User: The target is alpha-ketoglutarate decarboxylase from Flavobacteriales.

Target sequence: MKKFIFLFTLLTCSIIFSQESDTNFWENVQFGGSFGLGFGNNSTTIAIAPSAIYNFNPSFALGLGAGYQYAKRGDFKNNVFSSSLLSFYNPIPEVQISAEFEQLFVNRTLGNIKDNFSYPALYLGAAYRVGRNISIGFRYDVLFDENQSIYGSAISPVFRVFF

Starting binder: DDPKHYVDVYTKNEDNLVPALAIAIAIYEAAAGDDDEAKEDLEILKQLLKIAKQFKKLKKKLKKKKN

The predicted pose of the binder on its target:
Amino acid sequence: MKKFIFLFTLLTCSIIFSQESDTNFWENVQFGGSFGLGFGNNSTTIAIAPSAIYNFNPSFALGLGAGYQYAKRGDFKNNVFSSSLLSFYNPIPEVQISAEFEQLFVNRTLGNIKDNFSYPALYLGAAYRVGRNISIGFRYDVLFDENQSIYGSAISPVFRVFF
Amino acid sequence: DDPKHYVDVYTKNEDNLVPALAIAIAIYEAAAGDDDEAKEDLEILKQLLKIAKQFKKLKKKLKKKKN
């Protein structure tokens, strides 16, 4: 089958190009993630989200992430898994603007009752460098839905460290 | 010598700035080591923590005045 031979040749070439770019590719990759917390009246949130970003140049990067969040609000318990696409733009070295699309998959329980649903979030953020390897900033959930959130604010302070 | 790793510590509201900064400091101390550059950055983070604690005190004082 000539179509299979062509597809196999394309796949083989793609693997070879990936292998040659791996040395230069990894020089532009940053591995990291996020840790989130929220404590309030009858509520607790803890989140962890590993991620990796690829820096195309000093001003622009794209990335992928996956996360887990445990959120308890009263008797409601939420186990949340997510996947995300991240983008970063530095108009100057000290300022980093971000956009993150996150798809959340929620497993909610109240006693024996279970409810599973998913929804998207879109975070826009900005951070400013205050040290050599530290920045402070915030992010804003543009898709924030007051009916789904127990918090009155879509804005989250962010502390970013590099190492 | 550009950093290859990053961690964001975020919180859902300003009432949690103190524990969020404490965690960011702990992560940076564990990951960045003890060199002079890390010490300078840690001092900045510790001053931010002091400001967050002072802000928490001020919010409590303003809440008492409303009562």
């Amino acid at each position: 089958m000539k179509k299979f031979i062509f597809l196999f040749t394309l796949l083989t070439c793609s693997i070879i190009f990936s292998q040659e770019s791996d040395t230069n590719f990894w020089e532009n990759v940053q591995f990291g993630g996020s840790f989130g917390l929220g404590f309030g009246n009858n509520s607790t949130t803890i989140a962890i989200a590993p991620s990796a970003i690829y820096n195309f140049n000093p001003s622009f990067a794209l990335g992928l992430g996956a996360g887990y969040q445990y959120a308890k609000r009263g008797d409601f318990k939420n186990n949340v898994f997510s996947s995300s696409l991240l983008s970063f733009y530095n108009p100057i070295p000290e300022v980093q603007i971000s956009a993150e699309f996150e798809q959340l998959f929620v497993n909610r329980t109240l006693g024996n009752i279970k409810d599973n649903f998913s929804y998207p979030a879109l975070y826009l953020g900005a951070a400013y460098r205050v040290g050599r390897n530290i920045s402070i900033g915030f992010r804003y959930d543009v898709l924030f839905d007051e009916n789904q959130s127990i918090y009155g604010s879509a804005i989250s302070p962010v502390f970013r460290v590099f190492f | 010598d550009d950093p290859k790793h990053y961690v964001d510590v975020y919180t859902k509201n300003e009432d949690n700035l103190v524990p969020a900064l404490a965690i960011a400091i702990a992560i940076y101390e564990a990951a960045a080591g003890d060199d002079d550059e890390a010490k300078e950055d840690l001092e900045i983070l510790k001053q931010l923590l002091k400001i967050a604690k002072q802000f928490k005190k001020l919010k409590k004082k303003l809440k008492k005045k409303k009562n």

Every structure and binding outcome here is predicted rather than measured.

Judge the first trial, K12H: does binding drop?

Model: No, predicted binding climbs, and this variant becomes the parent sequence. In the binder's loop, Lys12 makes a backbone hydrogen bond with target Leu37 and touches Gly38 and Tyr151. His12 keeps only Tyr151 of these, but hydrogen-bonds to target Ser156 and the Ser153 backbone. Its compact polar ring may suit these partners better.

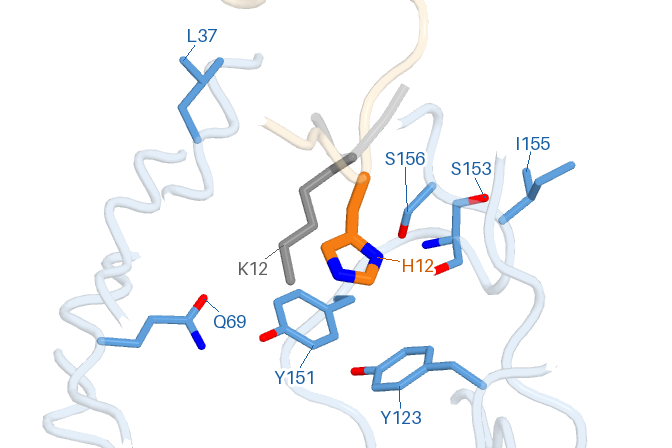
K12H, with the old side chain gray, the new one orange and target residues blue, including Tyr151, Ser153 and Ser156. Each close-up shows one of several predicted models, with close polar atoms joined by dashes; the text follows the consensus of the predictions, so the two can differ.

User: Is L17F likely to hurt the interaction?

Model: Yes, it is predicted to hurt, so Leu17 stays. Either side chain in the binder's first helix rests on target Pro157 and Phe159. Binder Ala24 now reaches Phe159, but binder Ile44 loses target Val130 and Ile134, suggesting that the bulkier ring shifts the helices.

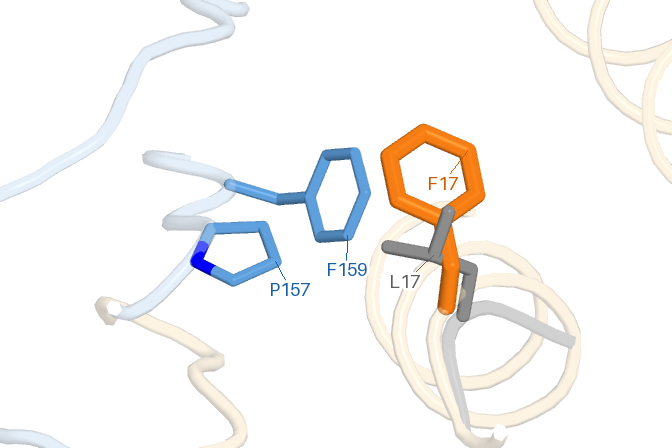
L17F beside target Pro157 and Phe159.

User: Give me a call on K4F/Y10L/L45I: keep, cut, or indifferent?

Model: Cut; predicted binding worsens sharply, with no reliable placement of the binder. In the parent sequence, strand residues Lys4 and Tyr10 pair with the target's backbone, Tyr10 covers target Ser34, Phe35, Gly36 and Val158, and binder Leu45 meets target Ile134. No single replacement can be blamed.

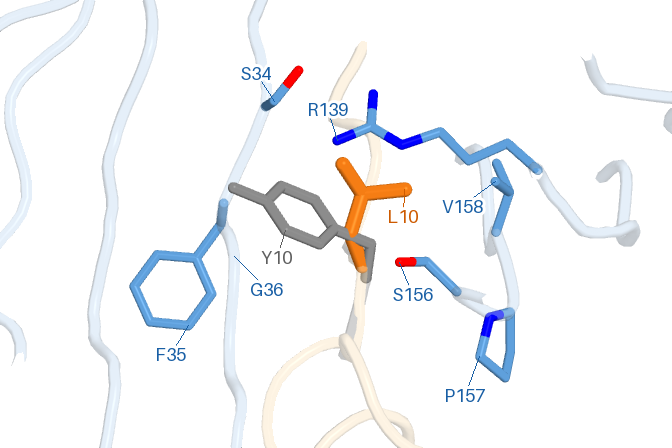
Y10L near target Ser34, Phe35, Gly36 and Val158.

User: Indicate whether E37D raises, lowers, or preserves binding.

Model: It preserves predicted binding, and the parent sequence stands. From the binder's second helix, both Glu37 and the shorter Asp37 form a salt bridge with target Arg132, whose flexible side chain can apparently reach either.

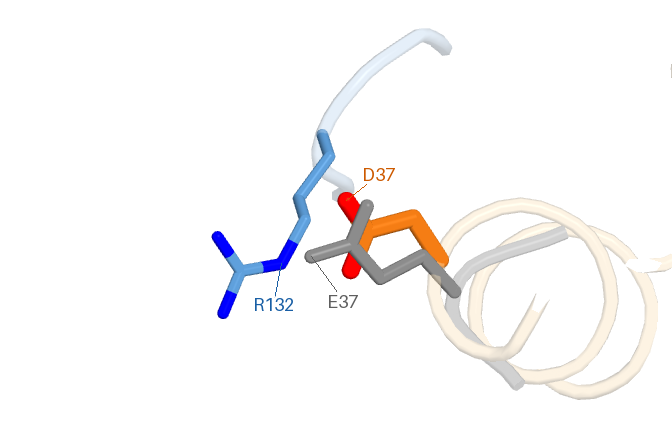
E37D beside target Arg132.

User: Does binding drop with A20E/E37D/L45T?

Model: Yes, it drops steeply in the prediction, leaving no dependable complex. In the parent sequence, helical Ala20 and Leu45 touch target Phe159 and Ile134, respectively. Since E37D alone is tolerated, the likely trouble is placing charged or polar groups against these hydrophobic residues.

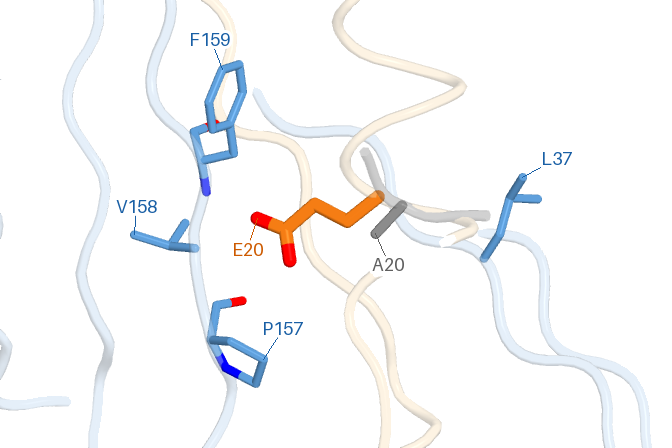
A20E near target Leu37, Pro157 and Phe159.

User: Would Y6F/T11P/D41A hurt the interaction?

Model: Yes, it is expected to hurt badly. Binder Phe6 lacks the hydroxyl that bonds to target Ser51. Binder Pro11, with no backbone NH, loses the strand's hydrogen bonds to target Leu37 and Pro157, though it gains one to Ser156. Binder Ala41 gives up bonds to the backbone of target Arg132 and Asn133. This trial cannot separate those losses.

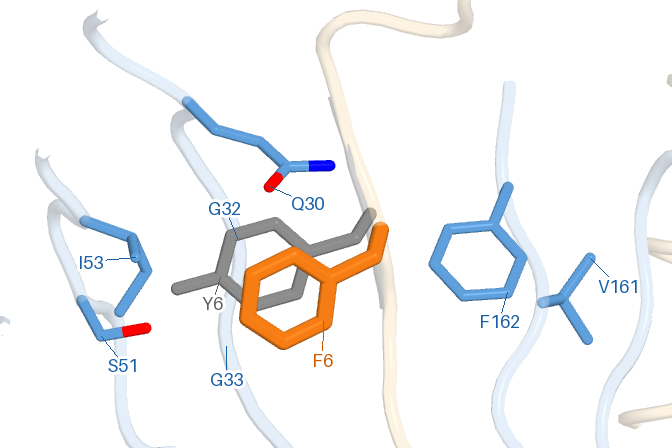
Y6F among target Gln30, Ser51, Ile53 and Phe162.

User: Keep, cut, or indifferent on V7Y?

Model: Cut; modelled binding worsens. Like Val7, Tyr7 in the binder's strand pairs with the backbone of target Val161 and touches Phe163. It adds packing against Val161, while binder Tyr6 loses some against target Gly33. These small changes do not clearly explain the decline.

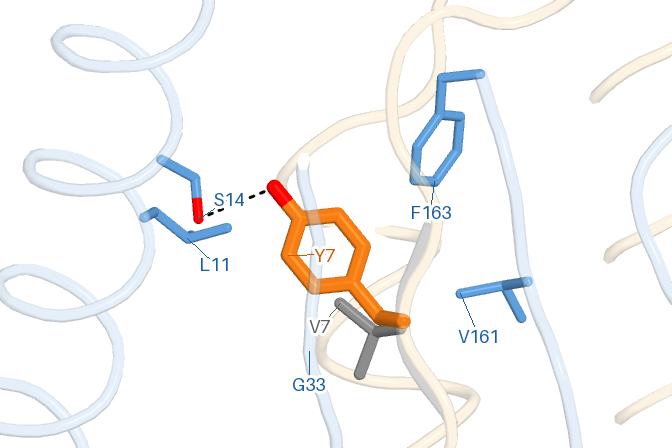
V7Y near target Gly33, Val161 and Phe163.

User: Does D8Q raise, lower, or preserve binding?

Model: It preserves computed binding and is not carried forward. Binder Asp8 forms a salt bridge with target Arg160; Gln8 instead hydrogen-bonds to Arg160 and Ser34, keeping the strand pairing. A negative charge seems unnecessary here.

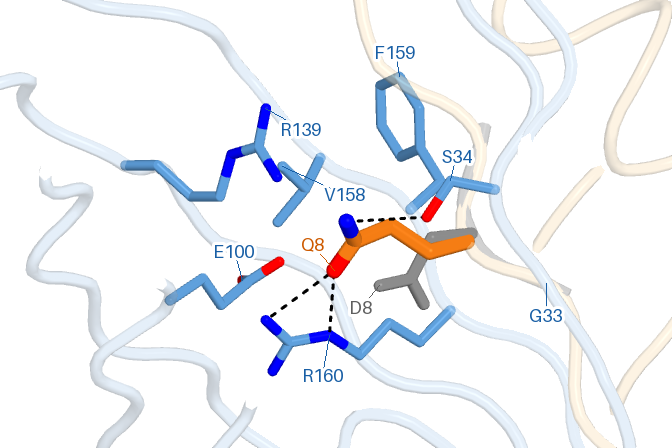
D8Q near target Ser34, Val158 and Arg160.

User: Judge D8T/L17I/E37D: does binding drop?

Model: No, predicted binding climbs, and all three replacements join His12 in the parent sequence. Binder Thr8 trades the salt bridge with target Arg160 for a hydrogen bond, Ile17 retains target Pro157 and Phe159, and Asp37 retains target Arg132. Binder Tyr28 also gains contact with target Ile134. Threonine's preference for strands may help, but neither D8T nor L17I is tested alone, and E37D by itself makes little difference.

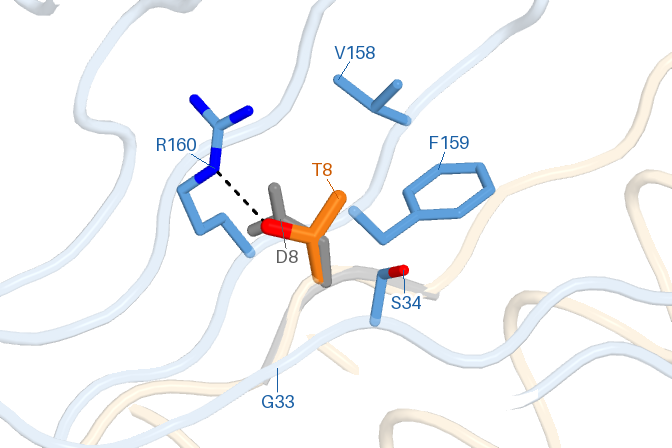
D8T near target Ser34, Val158 and Arg160.

User: Is V7A likely to hurt?

Model: No, the predicted interaction stays about the same, and Val7 remains. Binder Ala7 keeps the backbone bond to target Val161 but no longer reaches Phe163. Binder Ile27 now touches that ring, perhaps compensating.

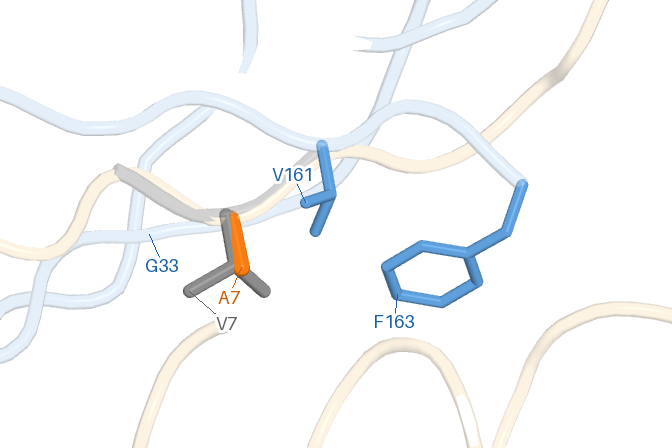
V7A beside target Val161 and Phe163.

User: What is your call on D1S/Y10T/L48I?

Model: Cut; predicted binding worsens. Binder Thr10 keeps its strand pairing and bonds to the backbone of target Pro157, but loses tyrosine's packing on target Ser34, Phe35, Gly36 and Val158. Neighboring binder residues Thr11 and His12 lose hydrogen bonds too. Binder position 1 makes no lasting contact either way, and Ile48 sits more firmly against target Val130, so the missing ring is a plausible but unproven cause.

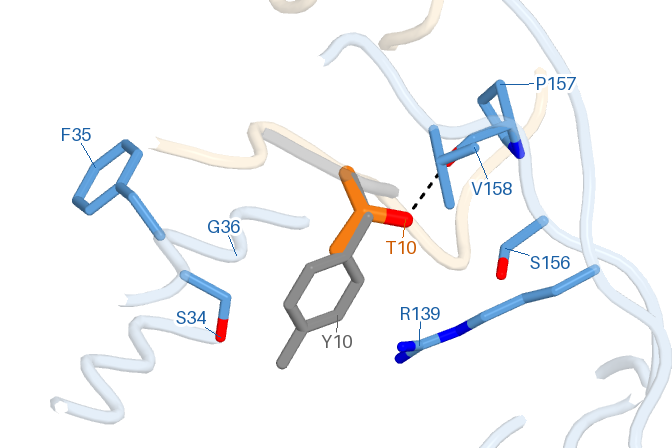
Y10T near target Ser34, Gly36, Pro157 and Val158.

User: Indicate whether P3S/N16K/A20H raises, lowers, or preserves binding.

Model: It lowers predicted binding greatly, and no trustworthy arrangement emerges. In the parent sequence, Pro3 touches target Phe162 and Phe163, loop residue Asn16 bonds to the backbone of target Phe39, and Ala20 lies against target Phe159. Lysine might break that bond, or histidine might crowd Phe159.

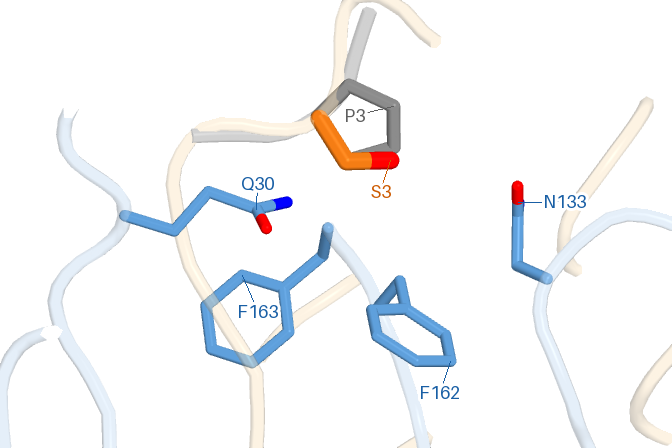
P3S near target Gln30, Phe162 and Phe163.

User: Does binding drop with E14P?

Model: No, it holds steady in the prediction, and the parent sequence is unchanged. Glu14, in a binder loop, has no stable target contact, and Pro14 only grazes target Ile155 and Pro157. Binder His12 loses its bond to target Ser153 at little apparent cost.

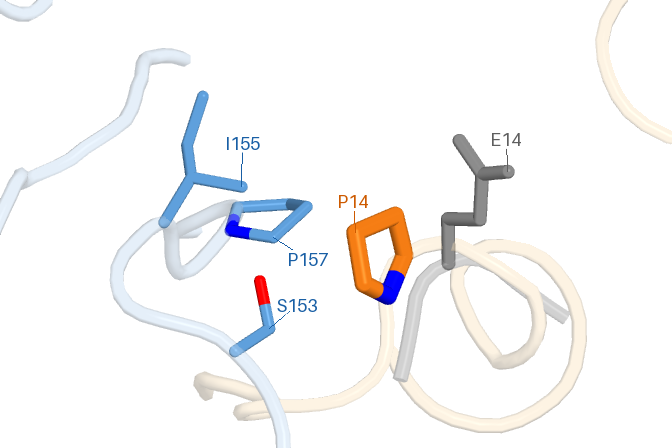
E14P near target Ser153, Ile155 and Pro157.

User: Is Y6V/T11I/I44Y likely to hurt the interaction?

Model: Yes, the predicted harm is large, and the binder's position becomes uncertain. Valine probably cannot match binder Tyr6's coverage of target Gln30 through Gly33, Ile53 and Phe162. Isoleucine lacks the Thr11 hydroxyl that bonds to target Leu37, and tyrosine may fit poorly where binder Ile44 meets target Val130 and Ile134. Any of these could contribute.

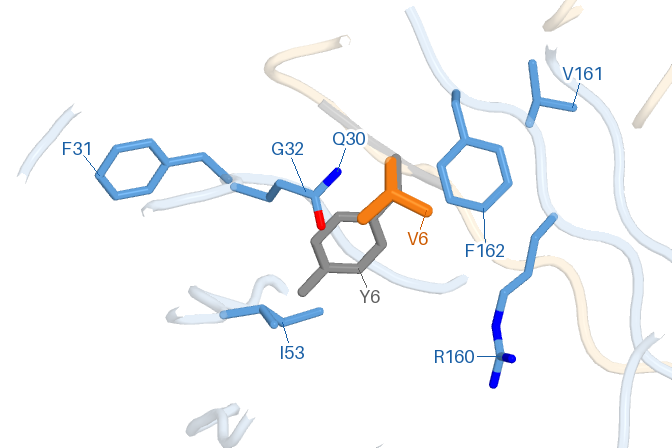
Y6V among target Gln30, Gly32, Ile53 and Phe162.

User: Give me a call on P3D: keep, cut, or indifferent?

Model: Cut; computed binding worsens. Just before the binder's strand, Pro3 makes a backbone bond to target Gln30 and rests against Phe162 and Phe163. Asp3 merely brushes Phe163, perhaps because a carboxylate prefers water to aromatic surfaces.

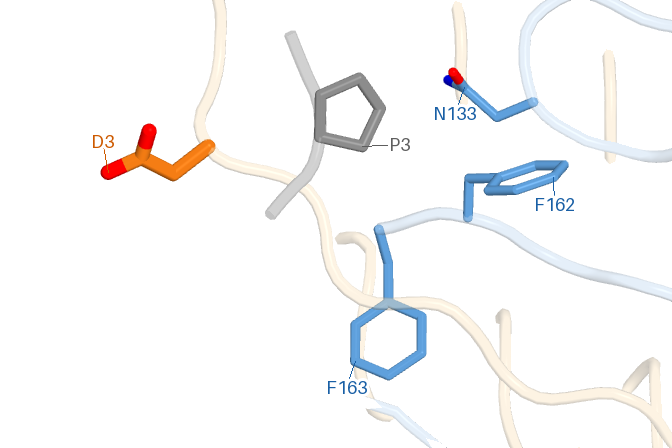
P3D beside target Phe162 and Phe163.

User: Does P3S/Y6F/L48Y raise, lower, or preserve binding?

Model: It preserves modelled binding and is not adopted. Binder Ser3 keeps proline's contacts, Phe6 keeps the ring packing without the bond to target Ser51, and Tyr48 settles against target Val130 and Ile136. Binder Lys4 and Ile17 lose contact with target Glu27 and Phe159, respectively. Unless Tyr48 is compensating, P3S and Y6F are unlikely to explain the earlier steep declines by themselves.

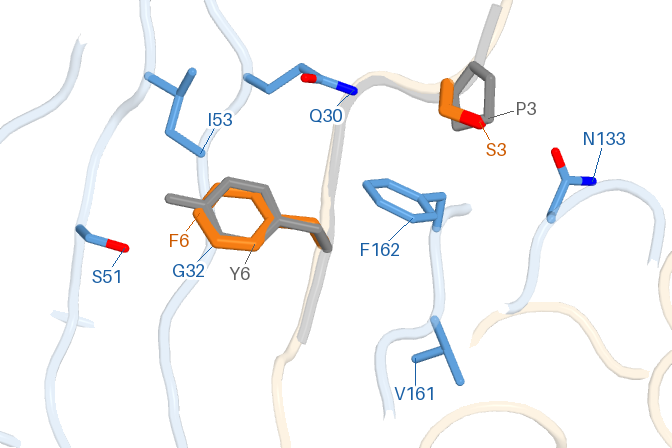
Y6F and P3S near target Gln30, Ser51, Ile53 and Phe162.

User: Judge I23T: does binding drop?

Model: No, predicted binding holds steady, and Ile23 stays. In the binder's first helix, Ile23 touches target Phe35 and Leu37, while the smaller Thr23 reaches only Phe35. That Leu37 contact appears dispensable.

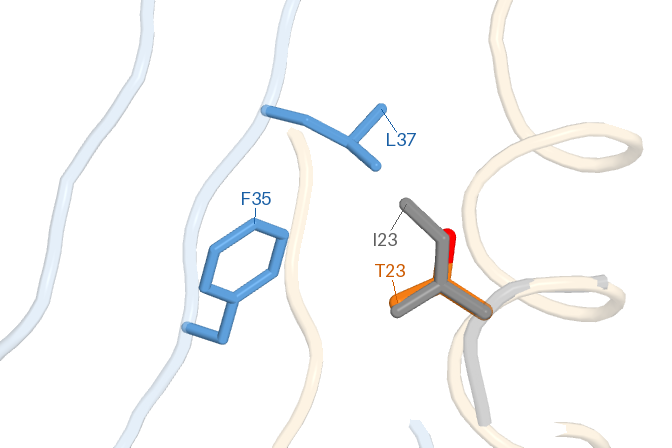
I23T beside target Phe35 and Leu37.

User: Which design is best overall, and what does this target want from a binder?

Model: The best carries D8T/K12H/L17I/E37D. It is predicted to bind far better than the start, with a confidently modelled interface.

Final binder: DDPKHYVTVYTHNEDNIVPALAIAIAIYEAAAGDDDDAKEDLEILKQLLKIAKQFKKLKKKLKKKKN

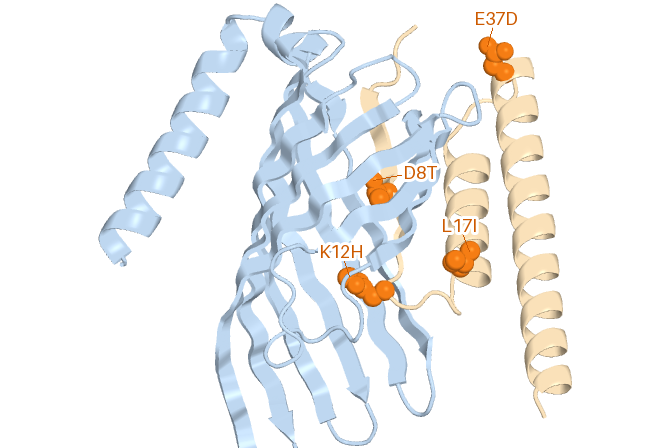
The final complex, with the target pale blue, the binder pale orange and the D8T/K12H/L17I/E37D side chains as orange spheres.

The predictions favor a binder strand, residues 4 to 11, that pairs its backbone with target Phe31 through Leu37 on one side and Pro157 through Phe163 on the other. Along it, they favor an aromatic ring at 6 and probably at 10, a small side chain at 7, and a hydrogen-bonding partner for target Arg160 at 8. Threonine seems worth keeping at 11. Histidine at 12, reaching target Ser153 and Ser156, is the only replacement that helps on its own.

Around that strand, the favored design has Asn16 bonding to target Phe39, aliphatic Ile17 and small Ala20 against target Phe159, and hydrophobic Ile44 and Leu45 against target Ile134. Its acidic residues at 37 and 41 engage the target's Arg132 loop.

The predictions argue against aspartate at binder position 3 and bulky rings at 7 or 17. Shrinking Tyr10, replacing Thr11, Asn16 or Asp41, and enlarging Ala20 also look risky, though that evidence comes only from combined replacements.